# Nanobody variants against a bacterial DUF2023 domain-containing protein

Target, the DUF2023 domain-containing protein: MATERIIPGEIRIFLNHIYEFKKGVRNMVLYTMSREHEEFAIRRLKNQKISYMIQEVGTNKINLFFGKPECMEAMRHIIIRPLNQLSAEEDFILGAMLGYDLCQQCKRYCNKKEGIKIAV

Starting nanobody, numbered sequentially along its chain: QWQLVESGGGLVQAGGSLRLSCTASGFSLSLFRTGWYRQTAGNEREWVAFIRGAGNTKYADSVKGRFTISRDNAKNTVYLQMNSLKPEDTAVYYCATPIYYPSDGLSWGQGTPVTVSS

Structure prediction before any mutation:
């Protein structure tokens, strides 16, 4: 009976994110993953000269940001707090940088302001 | 401005102890893995220990049982308690976090020199 080596699903998703970034589909990626894969992710990003930042999430996860240097420099100003504690403005900037739908980001922004009207 | 400032280095006899400090400004250490590294002249920086945001720690084999990394969140400071020091521990000690490329994913200060005399 042959023993097979299975690549963890999180690693496959991470590698697909790198592929999409290198193809120019996106300029920045945020991927939350188990910290057990952190060293693999860092080695891969360094070998391919991709800019990255890592934020700790609880005891066993990381928020891995990677992308163009300009995007990472902007993210330094935002990730000084946990992502679930970002201001409405910081959350909007993050969503825009990740390439999320603008109208949905505007709705999300207005909801976080709790009825403060913001024309977009 | 993100900054890390190391302090607490000095001259100590073999078998002695020192406590290094690394104080962060501009971000919370509880959000990032923080490590201590050391460098002797002509060599690459060598990893010593790290502490994760949740408090988990890991040590290089060469310092296990002698060094302890800890963090005080109220002071936004990481410590390296170095006991049973050996002449081989002589180096400049740096603290760092993995922030981003183009540096090696780490931000470095000037370091704090430690000399262990035999």
């Amino acid at each position: 009976m042959a023993t097979e080596r299975i690549i963890p699903g999180e690693i496959r998703i991470f590698l697909n994110h790198i592929y999409e970034f290198k193809k120019g589909v996106r300029n920045m990626v945020l991927y939350t993953m188990s910290r057990e894969h952190e060293e693999f992710a860092i080695r891969r990003l360094k070998n391919q000269k991709i800019s990255y930042m890592i934020q700790e999430v609880g005891t066993n996860k990381i928020n891995l940001f990677f992308g163009k240097p300009e995007c990472m420099e902007a993210m330094r100003h935002i990730i000084i707090r946990p992502l679930n504690q970002l201001s409405a403005e910081e959350d909007f900037i993050l969503g825009a940088m990740l390439g999320y739908d603008l109208c949905q980001q505007c709705k999300r922004y207005c909801n976080k302001k709790e009825g403060i009207k913001i024309a977009v | 401005q993100w900054q890390l400032v190391e302090s607490g280095g000095g001259l100590v006899q073999a078998g002695g102890s020192l406590r290094l400090s690394c104080t962060a400004s501009g971000f919370s250490l509880s959000l990032f893995r923080t490590g201590w590294y050391r460098q002797t002249a002509g060599n690459e920086r060598e990893w010593v220990a790290f502490i994760r945001g949740a408090g988990n720690t890991k040590y290089a084999d060469s310092v296990k049982g002698r060094f302890t990394i800890s963090r005080d969140n109220a002071k936004n400071t990481v410590y390296l308690q170095m006991n049973s020091l050996k002449p081989e521990d002589t180096a400049v000690y740096y603290c760092a976090t993995p922030i981003y490329y183009p540096s090696d994913g780490l931000s470095w200060g000037q370091g704090t020199p430690v000399t262990v005399s035999s």

All structures and binding outcomes here were computed, and none was measured in an experiment.

## Trial 1: G26M, N56Q and Y100N

The starting nanobody served as the first reference. Its G26, in CDR1, grazed target I80, and N56, in CDR2, grazed target R35. In CDR3, Y100 lay against target Y52, their backbones joined by a hydrogen bond.

Together, G26M, N56Q and Y100N were predicted to leave binding about the same, and the reference stayed. M26 still only brushed target I80, Q56 hydrogen-bonded to the backbone of target T59, and N100 kept both interactions with target Y52. A backbone bond needs no particular side chain, which may explain the tolerance, although opposing effects could also have cancelled.

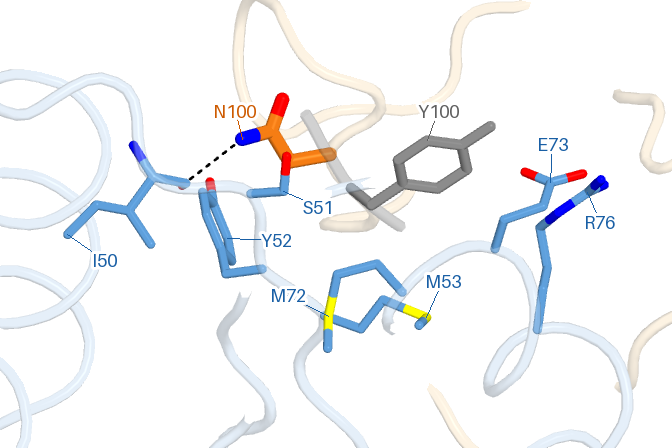
Y100N near target S51, Y52 and M53, with the old side chain gray, the new one orange and target residues blue. Each close-up shows one of several predicted models, with close polar atoms joined by dashes; only those that persist from model to model count as bonds in the text.

## Trial 2: F27L, F32L and R52F

Binder F27 had only marginal contact with target I80, while F32 rested on target I54, Q55 and I79. Binder R52 formed salt bridges with target E38 and E56, despite lying against the like-charged target R35.

This combination was predicted to diminish binding sharply, and no reliable bound arrangement emerged. Phenylalanine cannot form salt bridges, making R52F a plausible cause, but the two lost aromatic rings in CDR1 may also have mattered.

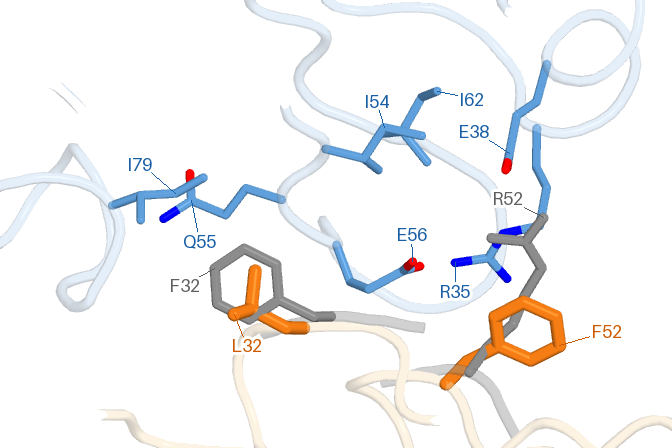
R52F and F32L, shown with target R35, E38, I54, E56 and I79.

## Trial 3: L29I, R33K and D104S

Neither L29 in CDR1 nor D104 in CDR3 touched the target consistently. R33, in CDR1, made a salt bridge with target E38.

The three edits were predicted to boost binding and were carried forward as the new reference. K33 retained the salt bridge, while I29 and S104 had no lasting contacts. Lysine may have fitted beside the glutamate better than the bulkier arginine, but the contacts did not explain the gain, and no edit was isolated.

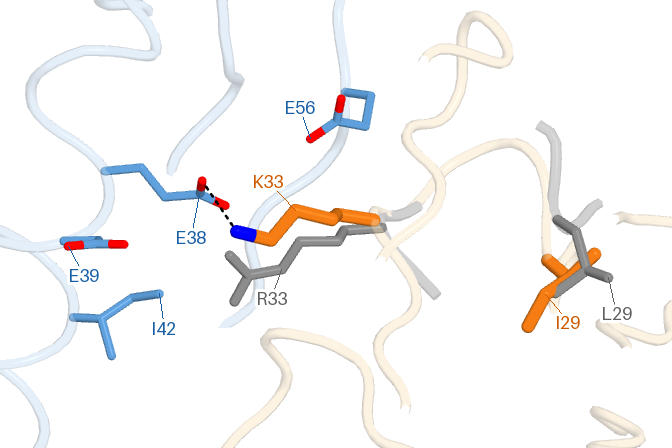
R33K and L29I, shown with target E38, E39, I42 and E56.

## Trial 4: A54L, Y100S and Y101R

In the reference, CDR2 residue A54 sat against target T59. Binder Y100 touched target K46, K49 and Y52 and kept its backbone bond. Its neighbour Y101 lay against target M53, M72 and E73, hydrogen-bonding to the M72 backbone.

Predicted binding was greatly diminished, and the variant could not be placed with confidence. Removing both tyrosine rings probably cost CDR3 much of its packing surface, though the larger leucine could also have crowded target T59.

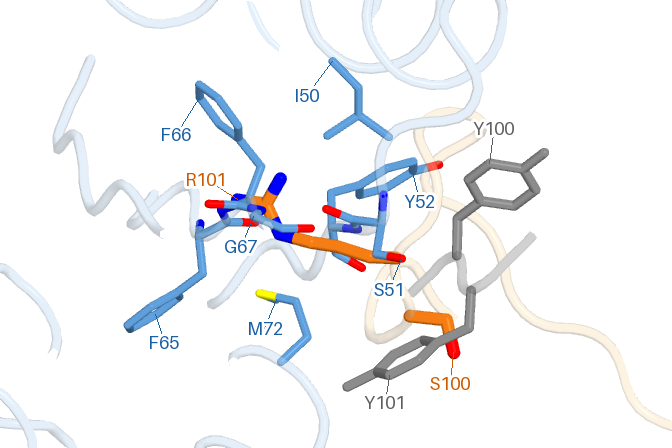
Y101R and Y100S laid onto the reference's pose, near target I50, S51, Y52 and M72.

## Trial 5: F32V

This edit put valine in place of the CDR1 phenylalanine that rested on target strand residues I54 and Q55.

F32V was predicted to diminish binding. The valine only skimmed target M53, I54 and E56. Framework residue W2 also lost its contact with target I79 and its hydrogen bond to the backbone of target R76. A short, branched side chain apparently could not fill the ring's space, and the binder may have shifted as a result.

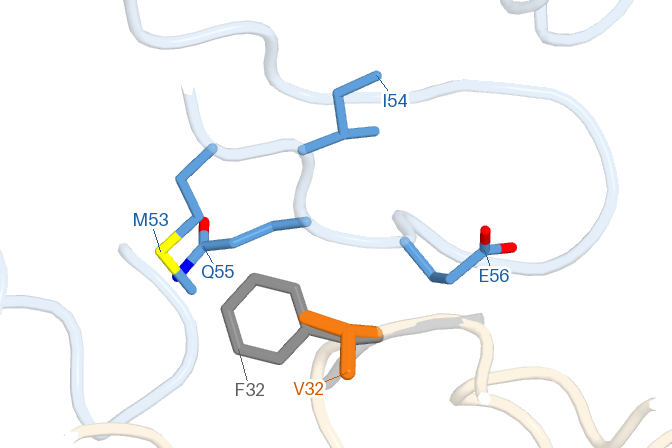
F32V beside target M53, I54, Q55 and E56.

## Trial 6: A54T, Y100R and Y101K

Threonine replaced binder A54 next to target T59. Basic residues replaced Y100, which touched target K46, K49 and Y52, and Y101, which touched target M53, M72 and E73.

The set was predicted to diminish binding severely, leaving no dependable model of the complex. As in trial 4, lost aromatic packing was a likely contributor. R100 might also have been repelled by the target lysines, but the individual effects could not be separated.

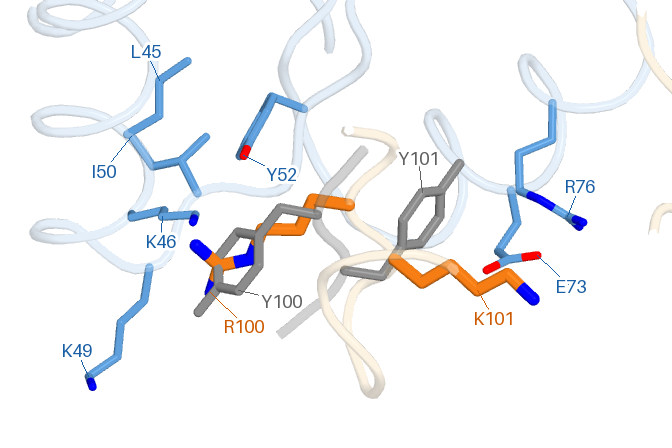
Y100R and Y101K with target K46, K49, Y52, E73 and R76.

## Trial 7: K33H

Histidine replaced binder K33, the salt-bridge partner of target helix residue E38.

This edit alone was predicted to diminish binding greatly, and the binder's placement became uncertain. Histidine is shorter than lysine or arginine and mostly uncharged at neutral pH. Both longer residues had formed the bridge, so the position probably needed a positive charge with enough reach.

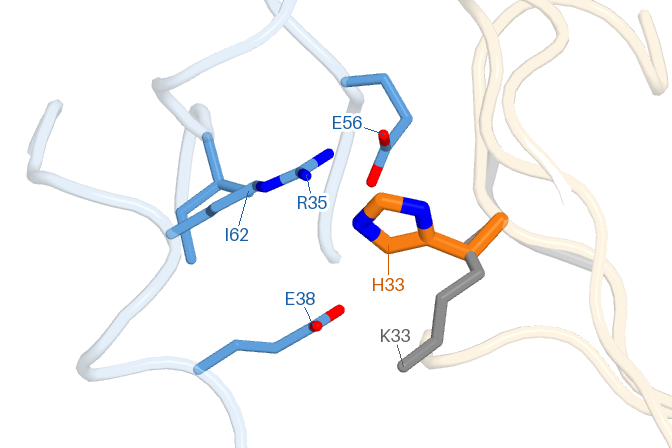
K33H laid onto the reference's pose, with target R35, E38, E56 and I62.

## Trial 8: L31N

L31, in CDR1, nestled against target loop residues I80, R81 and P82, while its backbone hydrogen-bonded to that of target E56.

With asparagine there, predicted binding was diminished. N31 kept the backbone bond and the contact with target P82, and added a hydrogen bond to the backbone of target I80, but no longer packed against I80 or R81. The new bond seemingly did not repay the lost hydrophobic contact and the cost of taking an amide out of water.

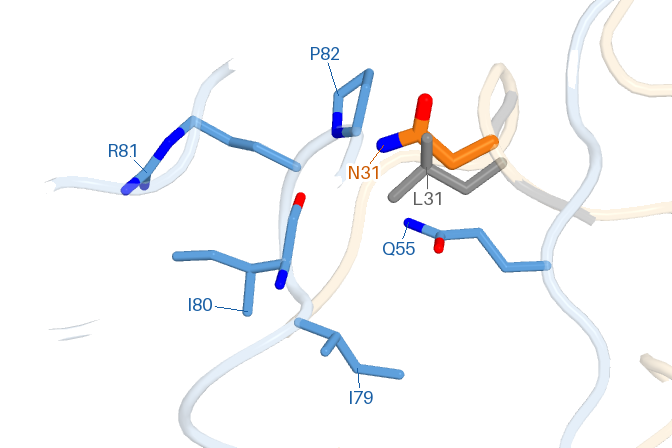
L31N next to target I79, I80, R81 and P82.

## Trial 9: R52Y

Tyrosine replaced the binder's CDR2 arginine, which bridged target E38 and E56 while lying alongside target R35.

R52Y was predicted to diminish binding steeply, with no trustworthy pose to inspect. Tyrosine can donate a hydrogen bond but cannot balance the glutamates' charge. The result suggested that the salt bridges outweighed any repulsion from target R35, consistent with the phenylalanine variant in trial 2.

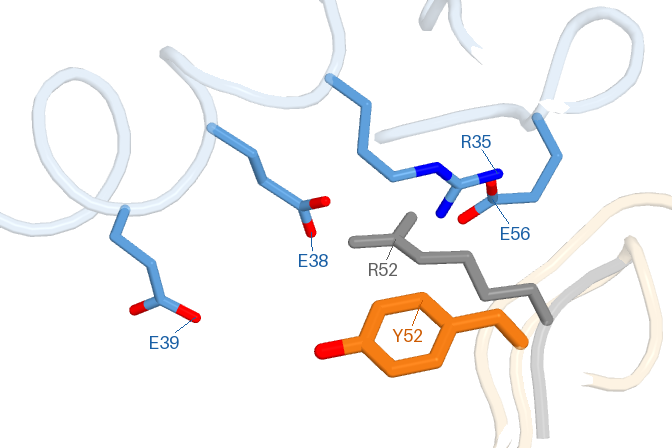
R52Y among target R35, E38, E39 and E56.

## Trial 10: P98V

P98, in CDR3, leaned on target I54 and shared a backbone hydrogen bond with it.

Valine left predicted binding essentially unchanged and was not carried forward. It still touched target I54 but lost the hydrogen bond. Nearby contacts were reshuffled: binder Y100 took over target M53 from I99, while binder Y101 took over target K46 from Y100 and gained a backbone bond with target Y52. Binder W2 lost contact with target I79. These gains and losses may have roughly balanced.

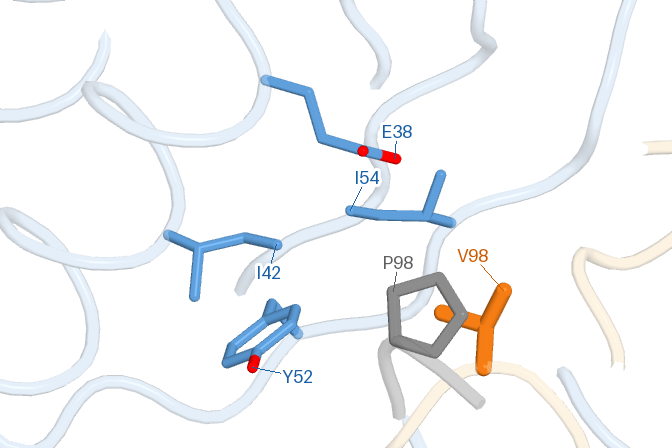
P98V with target E38, I42, Y52 and I54.

## Trial 11: L31H

Histidine replaced the binder leucine that lay against target I80, R81 and P82 and paired its backbone with target E56.

The edit was predicted to diminish binding drastically, and no convincing complex was obtained. A rigid, polar ring may have fitted this loop even less well than the smaller asparagine. Both edits pointed to a preference for an aliphatic side chain.

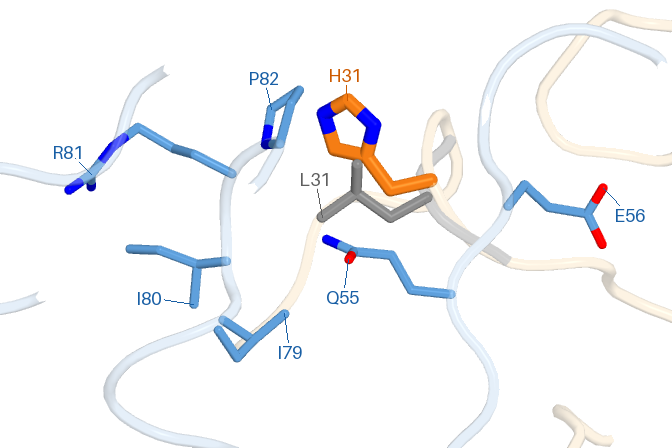
L31H beside target E56, I80, R81 and P82.

## Trial 12: P98F

Phenylalanine took the place of binder P98, which met target I54 through packing and a backbone bond.

Binding was predicted to hold about level, so proline stayed. F98 lacked the backbone bond but reached target I42 as well as I54, and binder F27 settled against target I80. Meanwhile, binder W2 lost target I79, Y100 lost target K49, and Y101 lost its bond to target M72. As with valine, new contacts appeared to offset the missing ones.

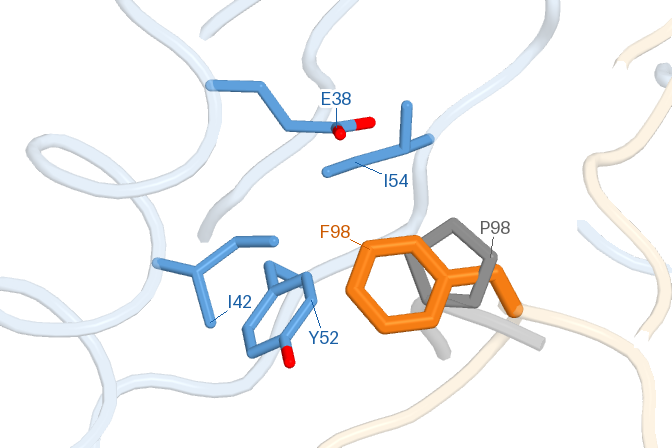
P98F with target E38, I42, Y52 and I54.

## Trial 13: F32I, A54G and P102L

These edits spanned all three CDRs. Binder F32 had contacted target I54 and Q55, A54 had touched target T59, and P102 had rested on target K49 and S51.

Together they were predicted to diminish binding heavily, and the pose was too uncertain to interpret. Isoleucine may have shared valine's shortcomings at position 32. Adding glycine and removing proline could also have loosened two loops, so no single edit could be blamed.

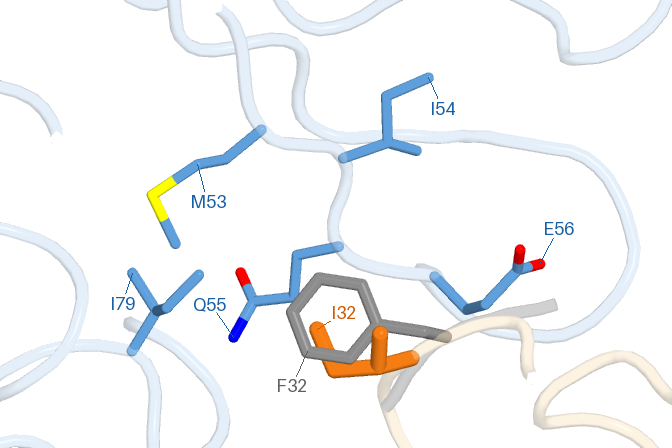
F32I near target M53, I54, Q55, E56 and I79.

## Trial 14: S104D

This edit restored the starting aspartate in CDR3, where S104 had no persistent contact with the target.

S104D was predicted to boost binding, and the variant became the reference. D104 made no steady contact either, and binder Y100 lost its contact with target K49, so the contacts offered no explanation. An effect on loop shape or overall charge was possible. The result implied that the gain in trial 3 probably came from L29I, R33K or both.

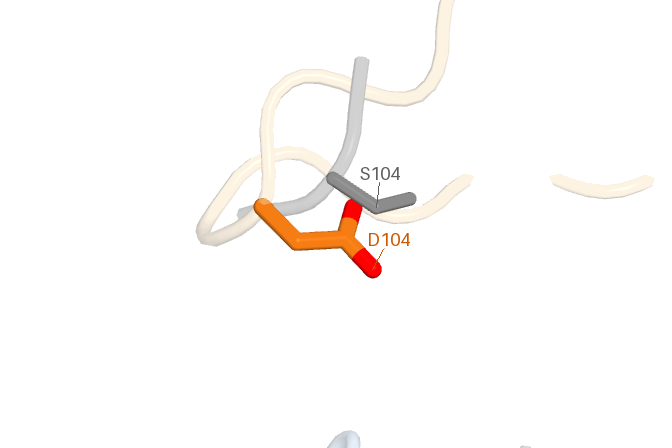
S104D, with no target residue close enough to be drawn.

## Trial 15: S28P

Proline replaced S28, a CDR1 residue with no regular partner on the target.

Predicted binding received a boost, and S28P was carried into the reference. P28 packed against target I80, and the backbone of binder G53 gained a hydrogen bond to target E56. Proline's nonpolar ring likely suited the isoleucine, and its restricted backbone may have steadied CDR1.

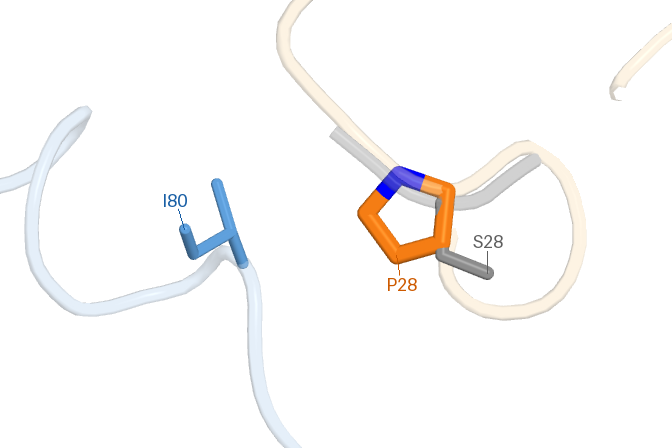
S28P beside target I80.

## Trial 16: Y100N

In this reference, binder Y100 lay against target K46, I50 and Y52, with a backbone hydrogen bond to Y52.

On its own, Y100N was predicted to diminish binding, and tyrosine was retained. N100 preserved both interactions with target Y52 but lost K46 and I50, and binder P102 came away from target K49 and S51. In trial 1 the same edit had accompanied two others, in a design where the tyrosine packed only against target Y52. The ring probably mattered more here because it had more contacts to lose.

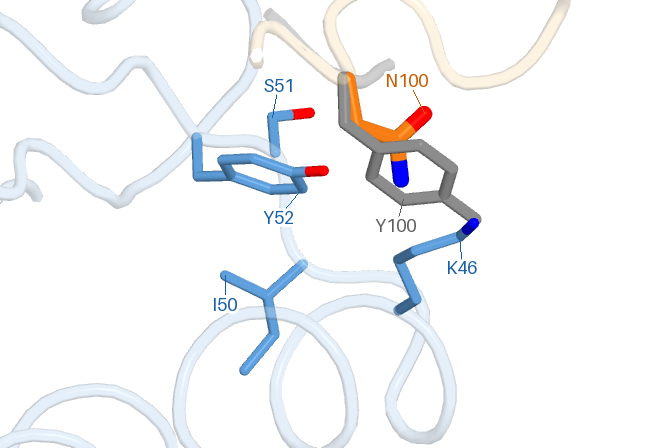
Y100N with target K46, I50, S51 and Y52.

## The best design and what the predictions favored

The variant from trial 15 ranked highest. It differed from the start by S28P, L29I and R33K, which together were predicted to boost binding greatly, and its interface was modelled with confidence.

Final sequence: QWQLVESGGGLVQAGGSLRLSCTASGFPISLFKTGWYRQTAGNEREWVAFIRGAGNTKYADSVKGRFTISRDNAKNTVYLQMNSLKPEDTAVYYCATPIYYPSDGLSWGQGTPVTVSS

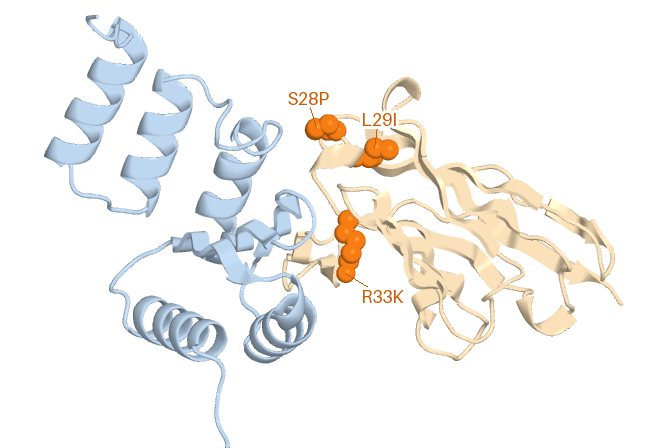
The whole final complex, with the target pale blue, the binder pale orange and the changed side chains P28, I29 and K33 as orange spheres.

The predictions favored long, positively charged side chains facing the target's glutamates: binder K33 paired with target E38, and binder R52 with target E38 and E56. They also favored nonpolar packing from CDR1, with proline at 28 on target I80, leucine at 31 on target I80 to P82, and phenylalanine at 32 on target I54, Q55 and I79. Framework W2 covered target R76, I79 and I80, though it was never varied.

In CDR3, binder P98 and Y100 made backbone bonds to the target strand at I54 and Y52. Tyrosine was preferred at 100, where it also reached target K46 and I50. Binder Y101 met the target helix at P69, M72 and E73, but was never edited alone. Position 98 tolerated valine and phenylalanine, and aspartate outranked serine at 104 for reasons the contacts did not reveal.

The binder edits to avoid, according to these predictions, were those that removed the positive charge at 33 or 52, put a polar residue at 31, shrank the ring at 32 or 100 to a smaller side chain, or replaced Y100 and Y101 together.